# Swaps in a minibinder against a GYD domain-containing protein

Target, a GYD domain-containing protein from Alphaproteobacteria: MIVRFRYGSTNLNRLFELEDNIEAAIKAAHAGEFDGDEIATDGSDGFLYMFGPSADRLFEVVIPVLKTVDFMRGAEVTRKYGPMGKEVQETTTVLPDK

Starting binder: SEKELIKKIKKFIKKYVKKKAKEDPEEKSYEEFRLEVASSLLKAFGIKDSKEKKKVKHILYTIFRPYLGDLKNIKSFNYKNIKKLVKKL

All structures and outcomes here are computed predictions, and none has been confirmed by experiment.

## Y30->R + E32->L + R65->N

Q: The starting binder, our first incumbent, has no reliably predicted placement on the target, so its Y30, E32 (helix 2) and R65 (helix 3) have no known partners. What does Y30->R + E32->L + R65->N do?

A: It gives a predicted loss. The mutant is not reliably placed either, so no contact explains the result. The incumbent stays.

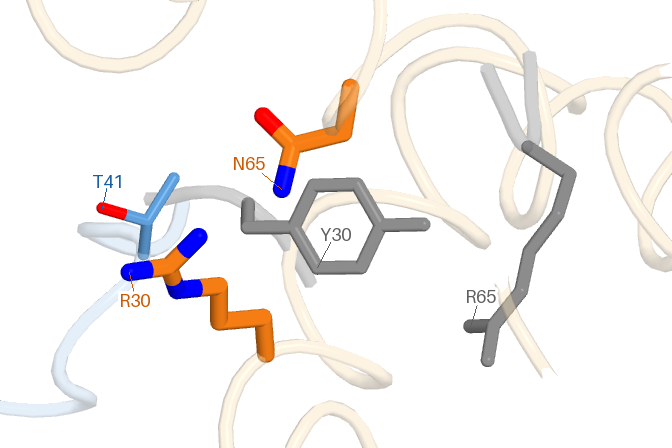
Binder swaps R65->N and Y30->R near target T41, with the old binder overlaid on the new pose, old side chains gray, new ones orange and target residues blue. Dashes in these pictures mark polar contacts in a single prediction; the text follows the consensus of the predictions, so the two can differ.

## L35->D + R65->P

Q: Binder L35, in helix 2, has no established partner, and neither has R65. How does L35->D + R65->P fare?

A: The mutant is less likely to bind, by the model, and its position remains uncertain. Proline may disturb helix 3, though its effect is not isolated.

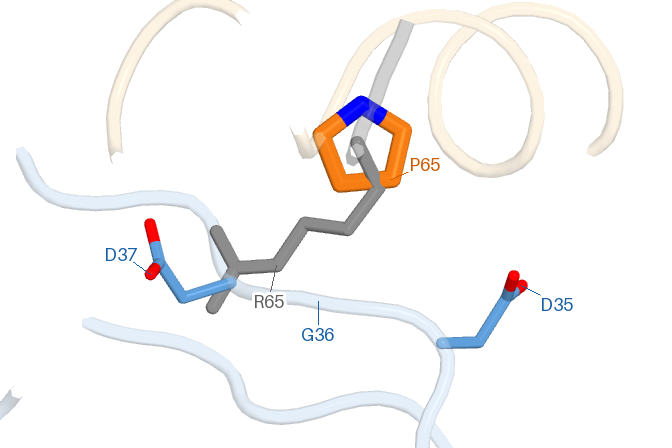
Binder swap R65->P near target D35, G36 and D37.

## R34->Y + Y61->M

Q: The contacts of binder R34 (helix 2) and Y61 (helix 3) are unknown. What follows from R34->Y + Y61->M?

A: A predicted loss follows. One helix gives up a charge and the other an aromatic ring, but without a trustworthy complex neither can be blamed.

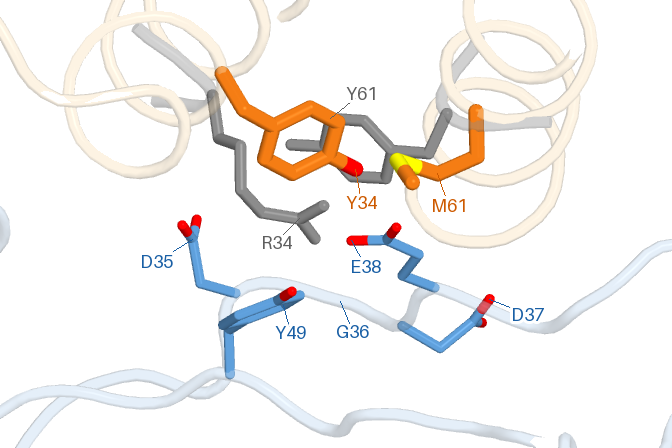
Binder swaps R34->Y and Y61->M near target D35, D37, E38 and Y49.

## L35->V + Y61->Q

Q: With binder L35 and Y61 still lacking defined partners, what does L35->V + Y61->Q bring?

A: Binding is less likely, by the model, and no clear interface forms. Both side chains shrink, and valine suits a helix less well than leucine, which might contribute.

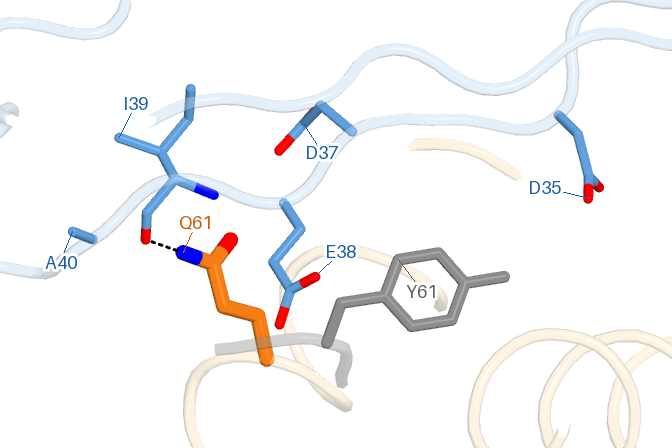
Binder swap Y61->Q near target D35, D37, E38 and I39.

## E31->M + R34->Y + H58->M

Q: Binder E31 and R34 (helix 2) and H58 (helix 3) have no assigned contacts. How does E31->M + R34->Y + H58->M compare?

A: It is a predicted loss. The surface becomes more hydrophobic, yet the mutant finds no dependable site on the target.

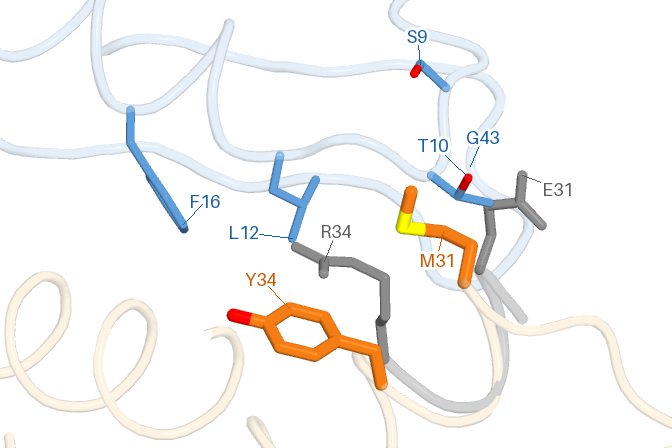
Binder swaps E31->M and R34->Y near target S9, T10, L12 and F16.

## E31->S + K54->R

Q: Like E31, binder K54 in helix 3 has no known partner. What is the effect of E31->S + K54->R?

A: The prediction is essentially unchanged, and the placement stays unresolved. The swaps could each be neutral or could cancel out. The incumbent is kept.

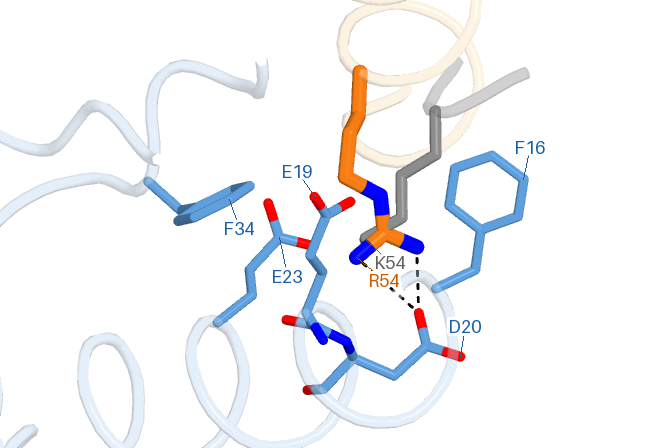
Binder swap K54->R near target F16, E19, D20, E23 and F34.

## E31->R + L35->Y + R65->K

Q: Nothing firm is known about what binder E31, L35 and R65 touch. What comes of E31->R + L35->Y + R65->K?

A: By the model, this mutant is less likely to bind. It reverses the charge at 31 and adds bulk at 35, but yields no credible contacts to explain the drop.

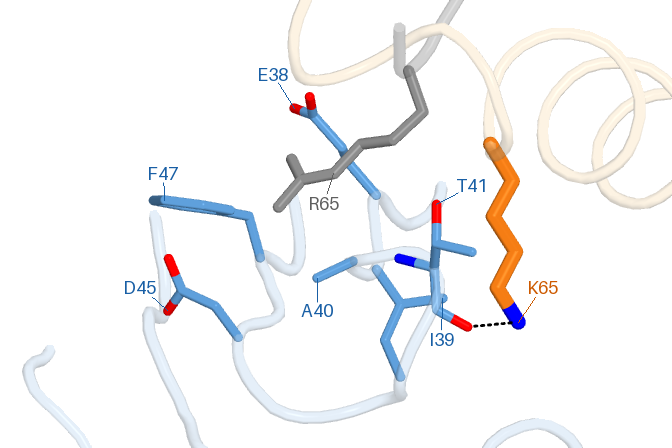
Binder swap R65->K near target E38, A40, D45 and F47.

## S29->A + R34->Y

Q: Binder S29, in the loop before helix 2, is without defined contacts, as is R34. How does S29->A + R34->Y do?

A: The result is a predicted loss, again without a settled complex. R34->Y recurs among the losing mutants, but always alongside other swaps.

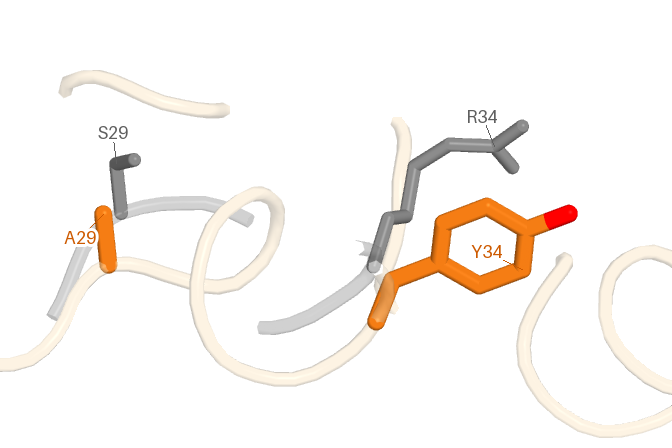
Binder swaps R34->Y and S29->A, with no target residue near enough to draw.

## R34->Y + H58->V + K72->H

Q: Binder R34, H58 and K72, the last near the end of helix 3, have no identified partners. What does R34->Y + H58->V + K72->H change?

A: It makes binding less likely, by the model. The mutant sheds positive charge, perhaps unhelpful against an acid-rich target, though no reliable structure supports that explanation.

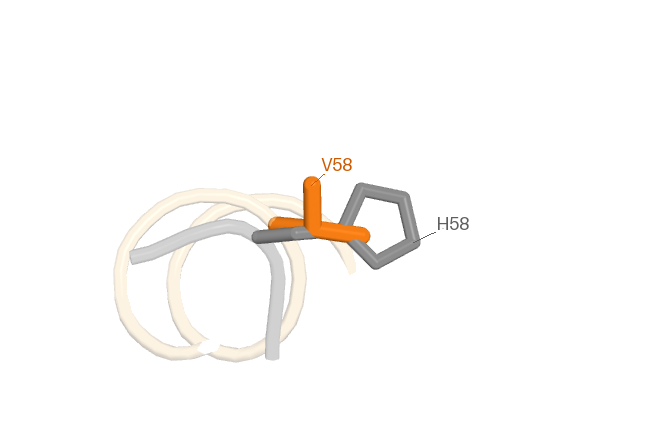
Binder swap H58->V, with no target residue within drawing range.

## K54->I

Q: Binder K54 still has no established contact. What does K54->I do on its own?

A: It causes a predicted loss, and docking remains uncertain. Since the mutant with arginine here holds level, a long, positive side chain may suit this position better than a branched hydrophobic one.

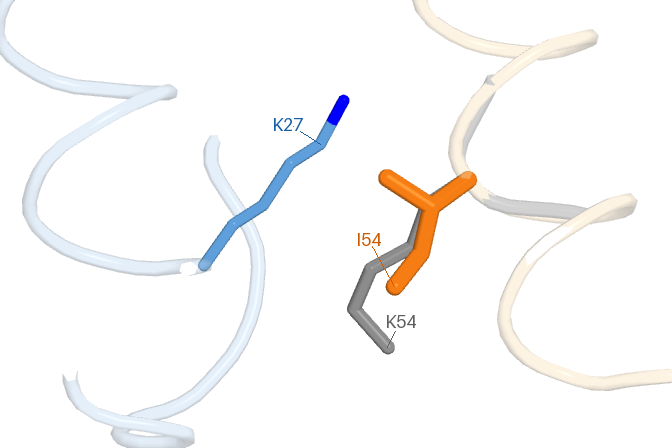
Binder swap K54->I near target K27.

## E31->D + L35->K

Q: The incumbent is still the starting binder, whose E31 and L35 have no defined contacts. How does E31->D + L35->K fare?

A: It brings a predicted gain and becomes the incumbent, now with a well-defined complex. Binder D31 forms a salt bridge with target K80 and rests against target M84, while binder K35 lies along target F51 and M84. The shorter acid and the lysine's hydrocarbon stem may fit this patch together, so neither gets sole credit.

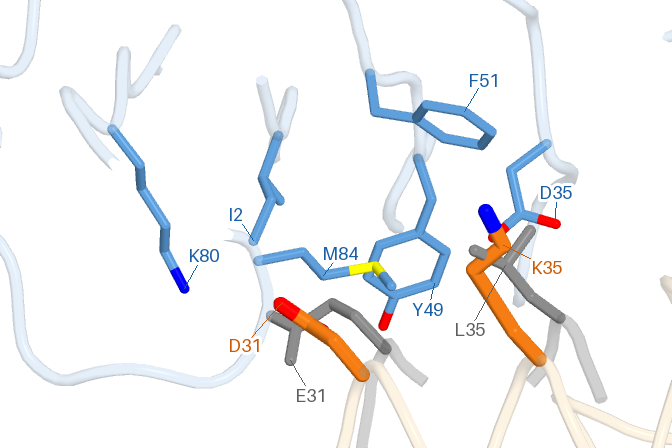
Binder swaps L35->K and E31->D near target F51, K80 and M84.

## D31->I + K57->R

Q: Binder D31 pairs with target K80 and touches M84. Binder K57, in helix 3, makes a salt bridge to target D35 and hydrogen-bonds to its backbone. What does D31->I + K57->R do?

A: The mutant is less likely to bind, by the model, and its placement becomes unreliable. Isoleucine cannot form a salt bridge, and arginine may fit target D35 less well than lysine. Either could be responsible.

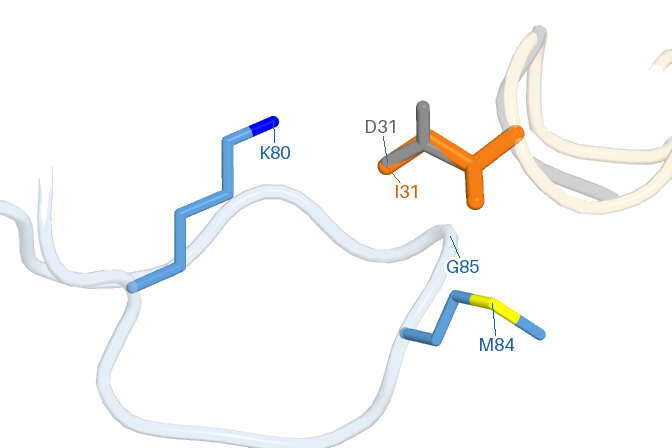
Binder swap D31->I near target K80, M84 and G85, with the mutant overlaid on the earlier pose.

## K35->I + K54->R

Q: Binder K35 lies against target F51 and M84. Binder K54 touches target E19 and forms a salt bridge with D20. What results from K35->I + K54->R?

A: A predicted gain results, and both swaps carry forward. Binder I35 keeps only the contact with target M84. Binder R54 meets target E19, D20 and F34, with salt bridges to D20 and E23.

Elsewhere, binder S29 hydrogen-bonds to the backbone of target G85, and binder E32 pairs with target K86. Binder K55 leaves target F16, and binder H58 leaves target L12 and I39. Arginine's broad charged tip plausibly suits the clustered acids, but K54->R brings no predicted gain alongside E31->S, so context or I35 may matter.

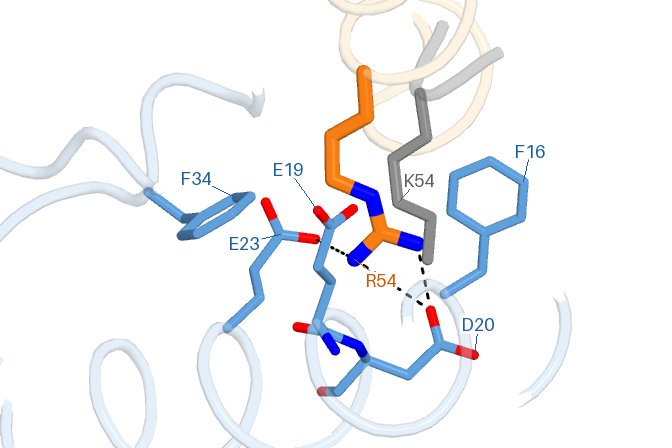
Binder swap K54->R near target F16, E19, D20, E23 and F34.

## H58->Y + T62->S + R65->H

Q: In helix 3, binder H58 touches target F16 and hydrogen-bonds to D37. Binder T62 grazes target E38 and I39, while binder R65 contacts both and makes salt bridges to target E38 and D45. How does H58->Y + T62->S + R65->H compare?

A: It is a large predicted loss, leaving no dependable complex. Tyrosine may crowd the space at 58, and a short, mostly neutral histidine is unlikely to replace the salt bridges at 65. The individual effects cannot be separated.

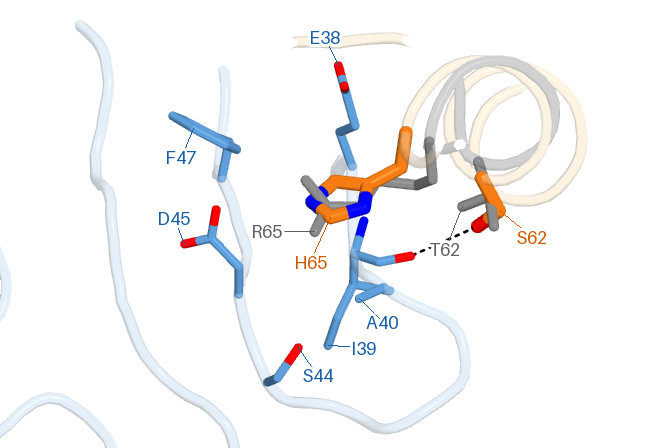
Binder swaps R65->H and T62->S near target E38, I39, D45 and F47.

## P66->E + G69->A + K72->R

Q: Binder P66 and G69, both in helix 3, make no lasting target contact, while binder K72 forms a salt bridge with target E38. What does P66->E + G69->A + K72->R bring?

A: The mutant is far more likely to bind, by the model, and takes over as incumbent. Binder E66 hydrogen-bonds to target T41, and A69 makes no persistent contact. Binder R72 keeps the bridge to target E38, lies against F47 and hydrogen-bonds to Y49. Binder R65 lets go of target E38 and I39.

Replacing proline and glycine probably steadies the helix, and arginine reaches more partners than lysine. The credit belongs to the set.

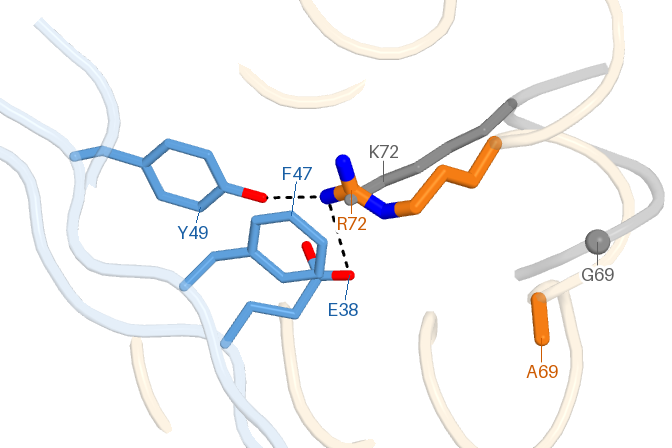
Binder swaps K72->R and G69->A near target E38, F47 and Y49.

## R65->Y

Q: Binder R65 now touches target A40 and forms a salt bridge with D45. What is the effect of R65->Y?

A: This single swap gives a predicted gain and joins the incumbent. Binder Y65 lies against target E38, A40, D45 and F47, and hydrogen-bonds to D45. Its ring probably covers this partly hydrophobic patch while its hydroxyl satisfies the acid. Asparagine, proline, lysine and histidine lack that combination of size and chemistry, although each appears only with other swaps.

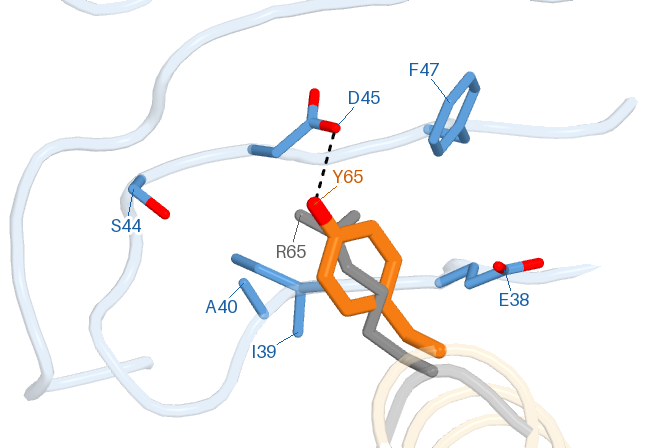
Binder swap R65->Y near target E38, A40, D45 and F47.

## R34->Q + Y61->Q

Q: Binder R34 forms a salt bridge with target D35 and touches Y49. Binder Y61 rests on target D37, E38 and Y49. How does R34->Q + Y61->Q do?

A: Binding becomes much less likely, by the model, and the mutant has no secure placement. Glutamine supplies neither the charge nor the ring, so the grip on the target's strands probably suffers, through one swap or both.

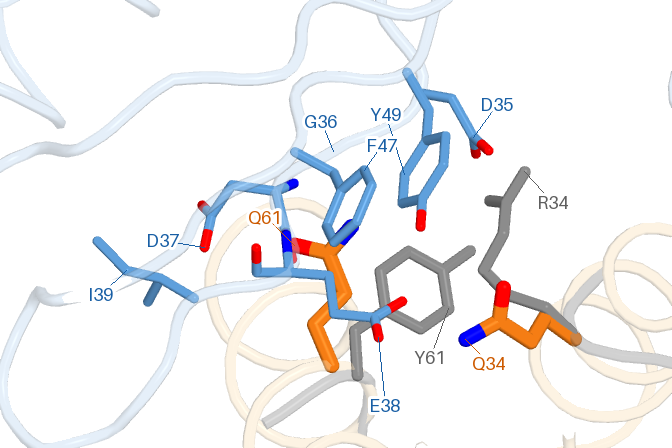
Binder swaps Y61->Q and R34->Q near target D35, D37, E38 and Y49, with the mutant overlaid on the earlier pose.

## Y61->H

Q: The incumbent's Y61 sits against target D37, E38 and Y49. What does Y61->H do by itself?

A: It produces a large predicted loss. Binder H61 touches the same residues and adds a hydrogen bond to the backbone of target D37. Binder E66 also regains bonding to target T41, which the incumbent lacks. These contacts do not explain the drop. Tyrosine's larger ring may fill the site better, consistent with the losing mutants that carry methionine or glutamine here.

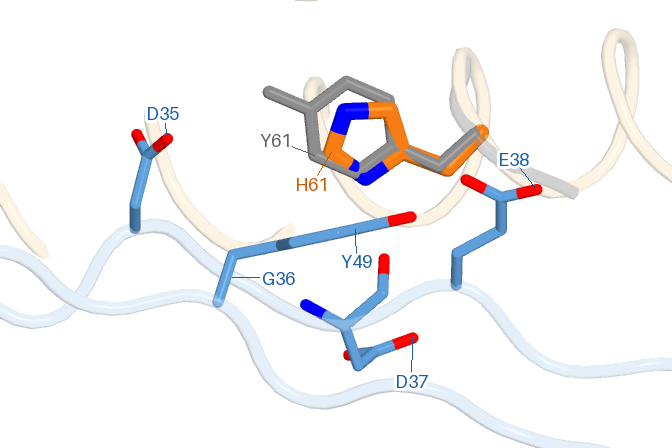
Binder swap Y61->H near target D35, D37, E38 and Y49.

## S29->P + K51->T

Q: Binder S29 touches target G85 and hydrogen-bonds to its backbone. Binder K51, in helix 3, forms a salt bridge with target D20. What comes of S29->P + K51->T?

A: The outcome is a large predicted loss, so the incumbent stands. Binder P29 touches target G85 without the hydrogen bond, T51 has no stable partner, and binder E32 no longer rests on target K86. Added links from binder D31, Y61 and E66 to target K80, D35 and T41, respectively, apparently fail to compensate. Losing either polar anchor could account for the result.

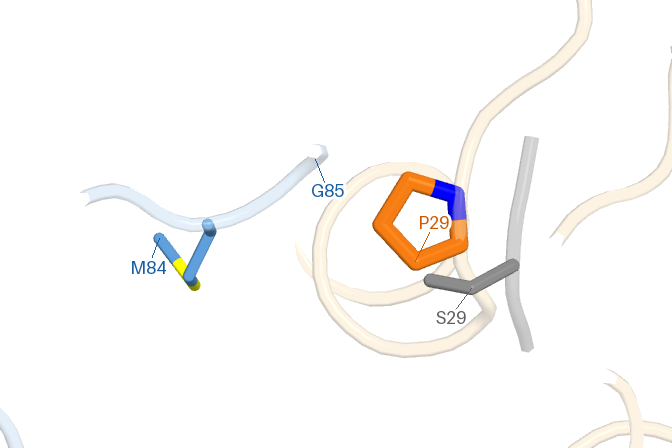
Binder swap S29->P near target M84 and G85.

## What the target wants from a binder

The best design carries E31->D + L35->I + K54->R + R65->Y + P66->E + G69->A + K72->R. It has a confidently modelled interface and is far more likely to bind than the start, by the model.

Final binder: SEKELIKKIKKFIKKYVKKKAKEDPEEKSYDEFRIEVASSLLKAFGIKDSKEKRKVKHILYTIFYEYLADLRNIKSFNYKNIKKLVKKL

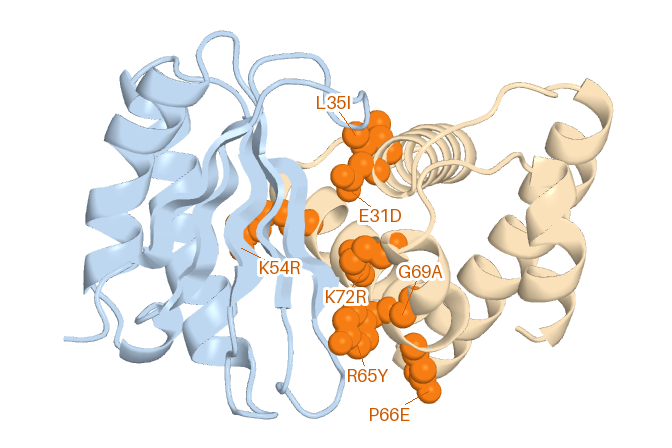
The final complex, with the target pale blue, the binder pale orange and side chains that differ from the start shown as orange spheres.

The predictions favor positive side chains facing the target's acids. Binder K51 and R54 serve the helical patch of target E19, D20 and E23. On the strands, binder R34 and K57 meet target D35, and binder R72 meets target E38. Binder K75 pairs with target E87.

They also favor tyrosine at binder 61, over target D37, E38 and Y49, and at binder 65, between target F47 and D45. Single swaps support both choices. Binder Y30 and H58 add hydrogen bonds to target E38 and D37, respectively.

At the target loop from M84 to K86, the preferred design offers a hydrogen-bonding serine at 29, acids at 31 and 32, and a hydrophobic side chain at 35. Binder E66 and A69 lack steady contacts in the final model and may mainly support the helix.

The predictions argue against a smaller ring at binder 61 and isoleucine at 54. Less certainly, because those swaps come in groups, they disfavor removing the charges at 31, 34 or 51, replacing S29 or H58, and having proline or glycine within helix 3.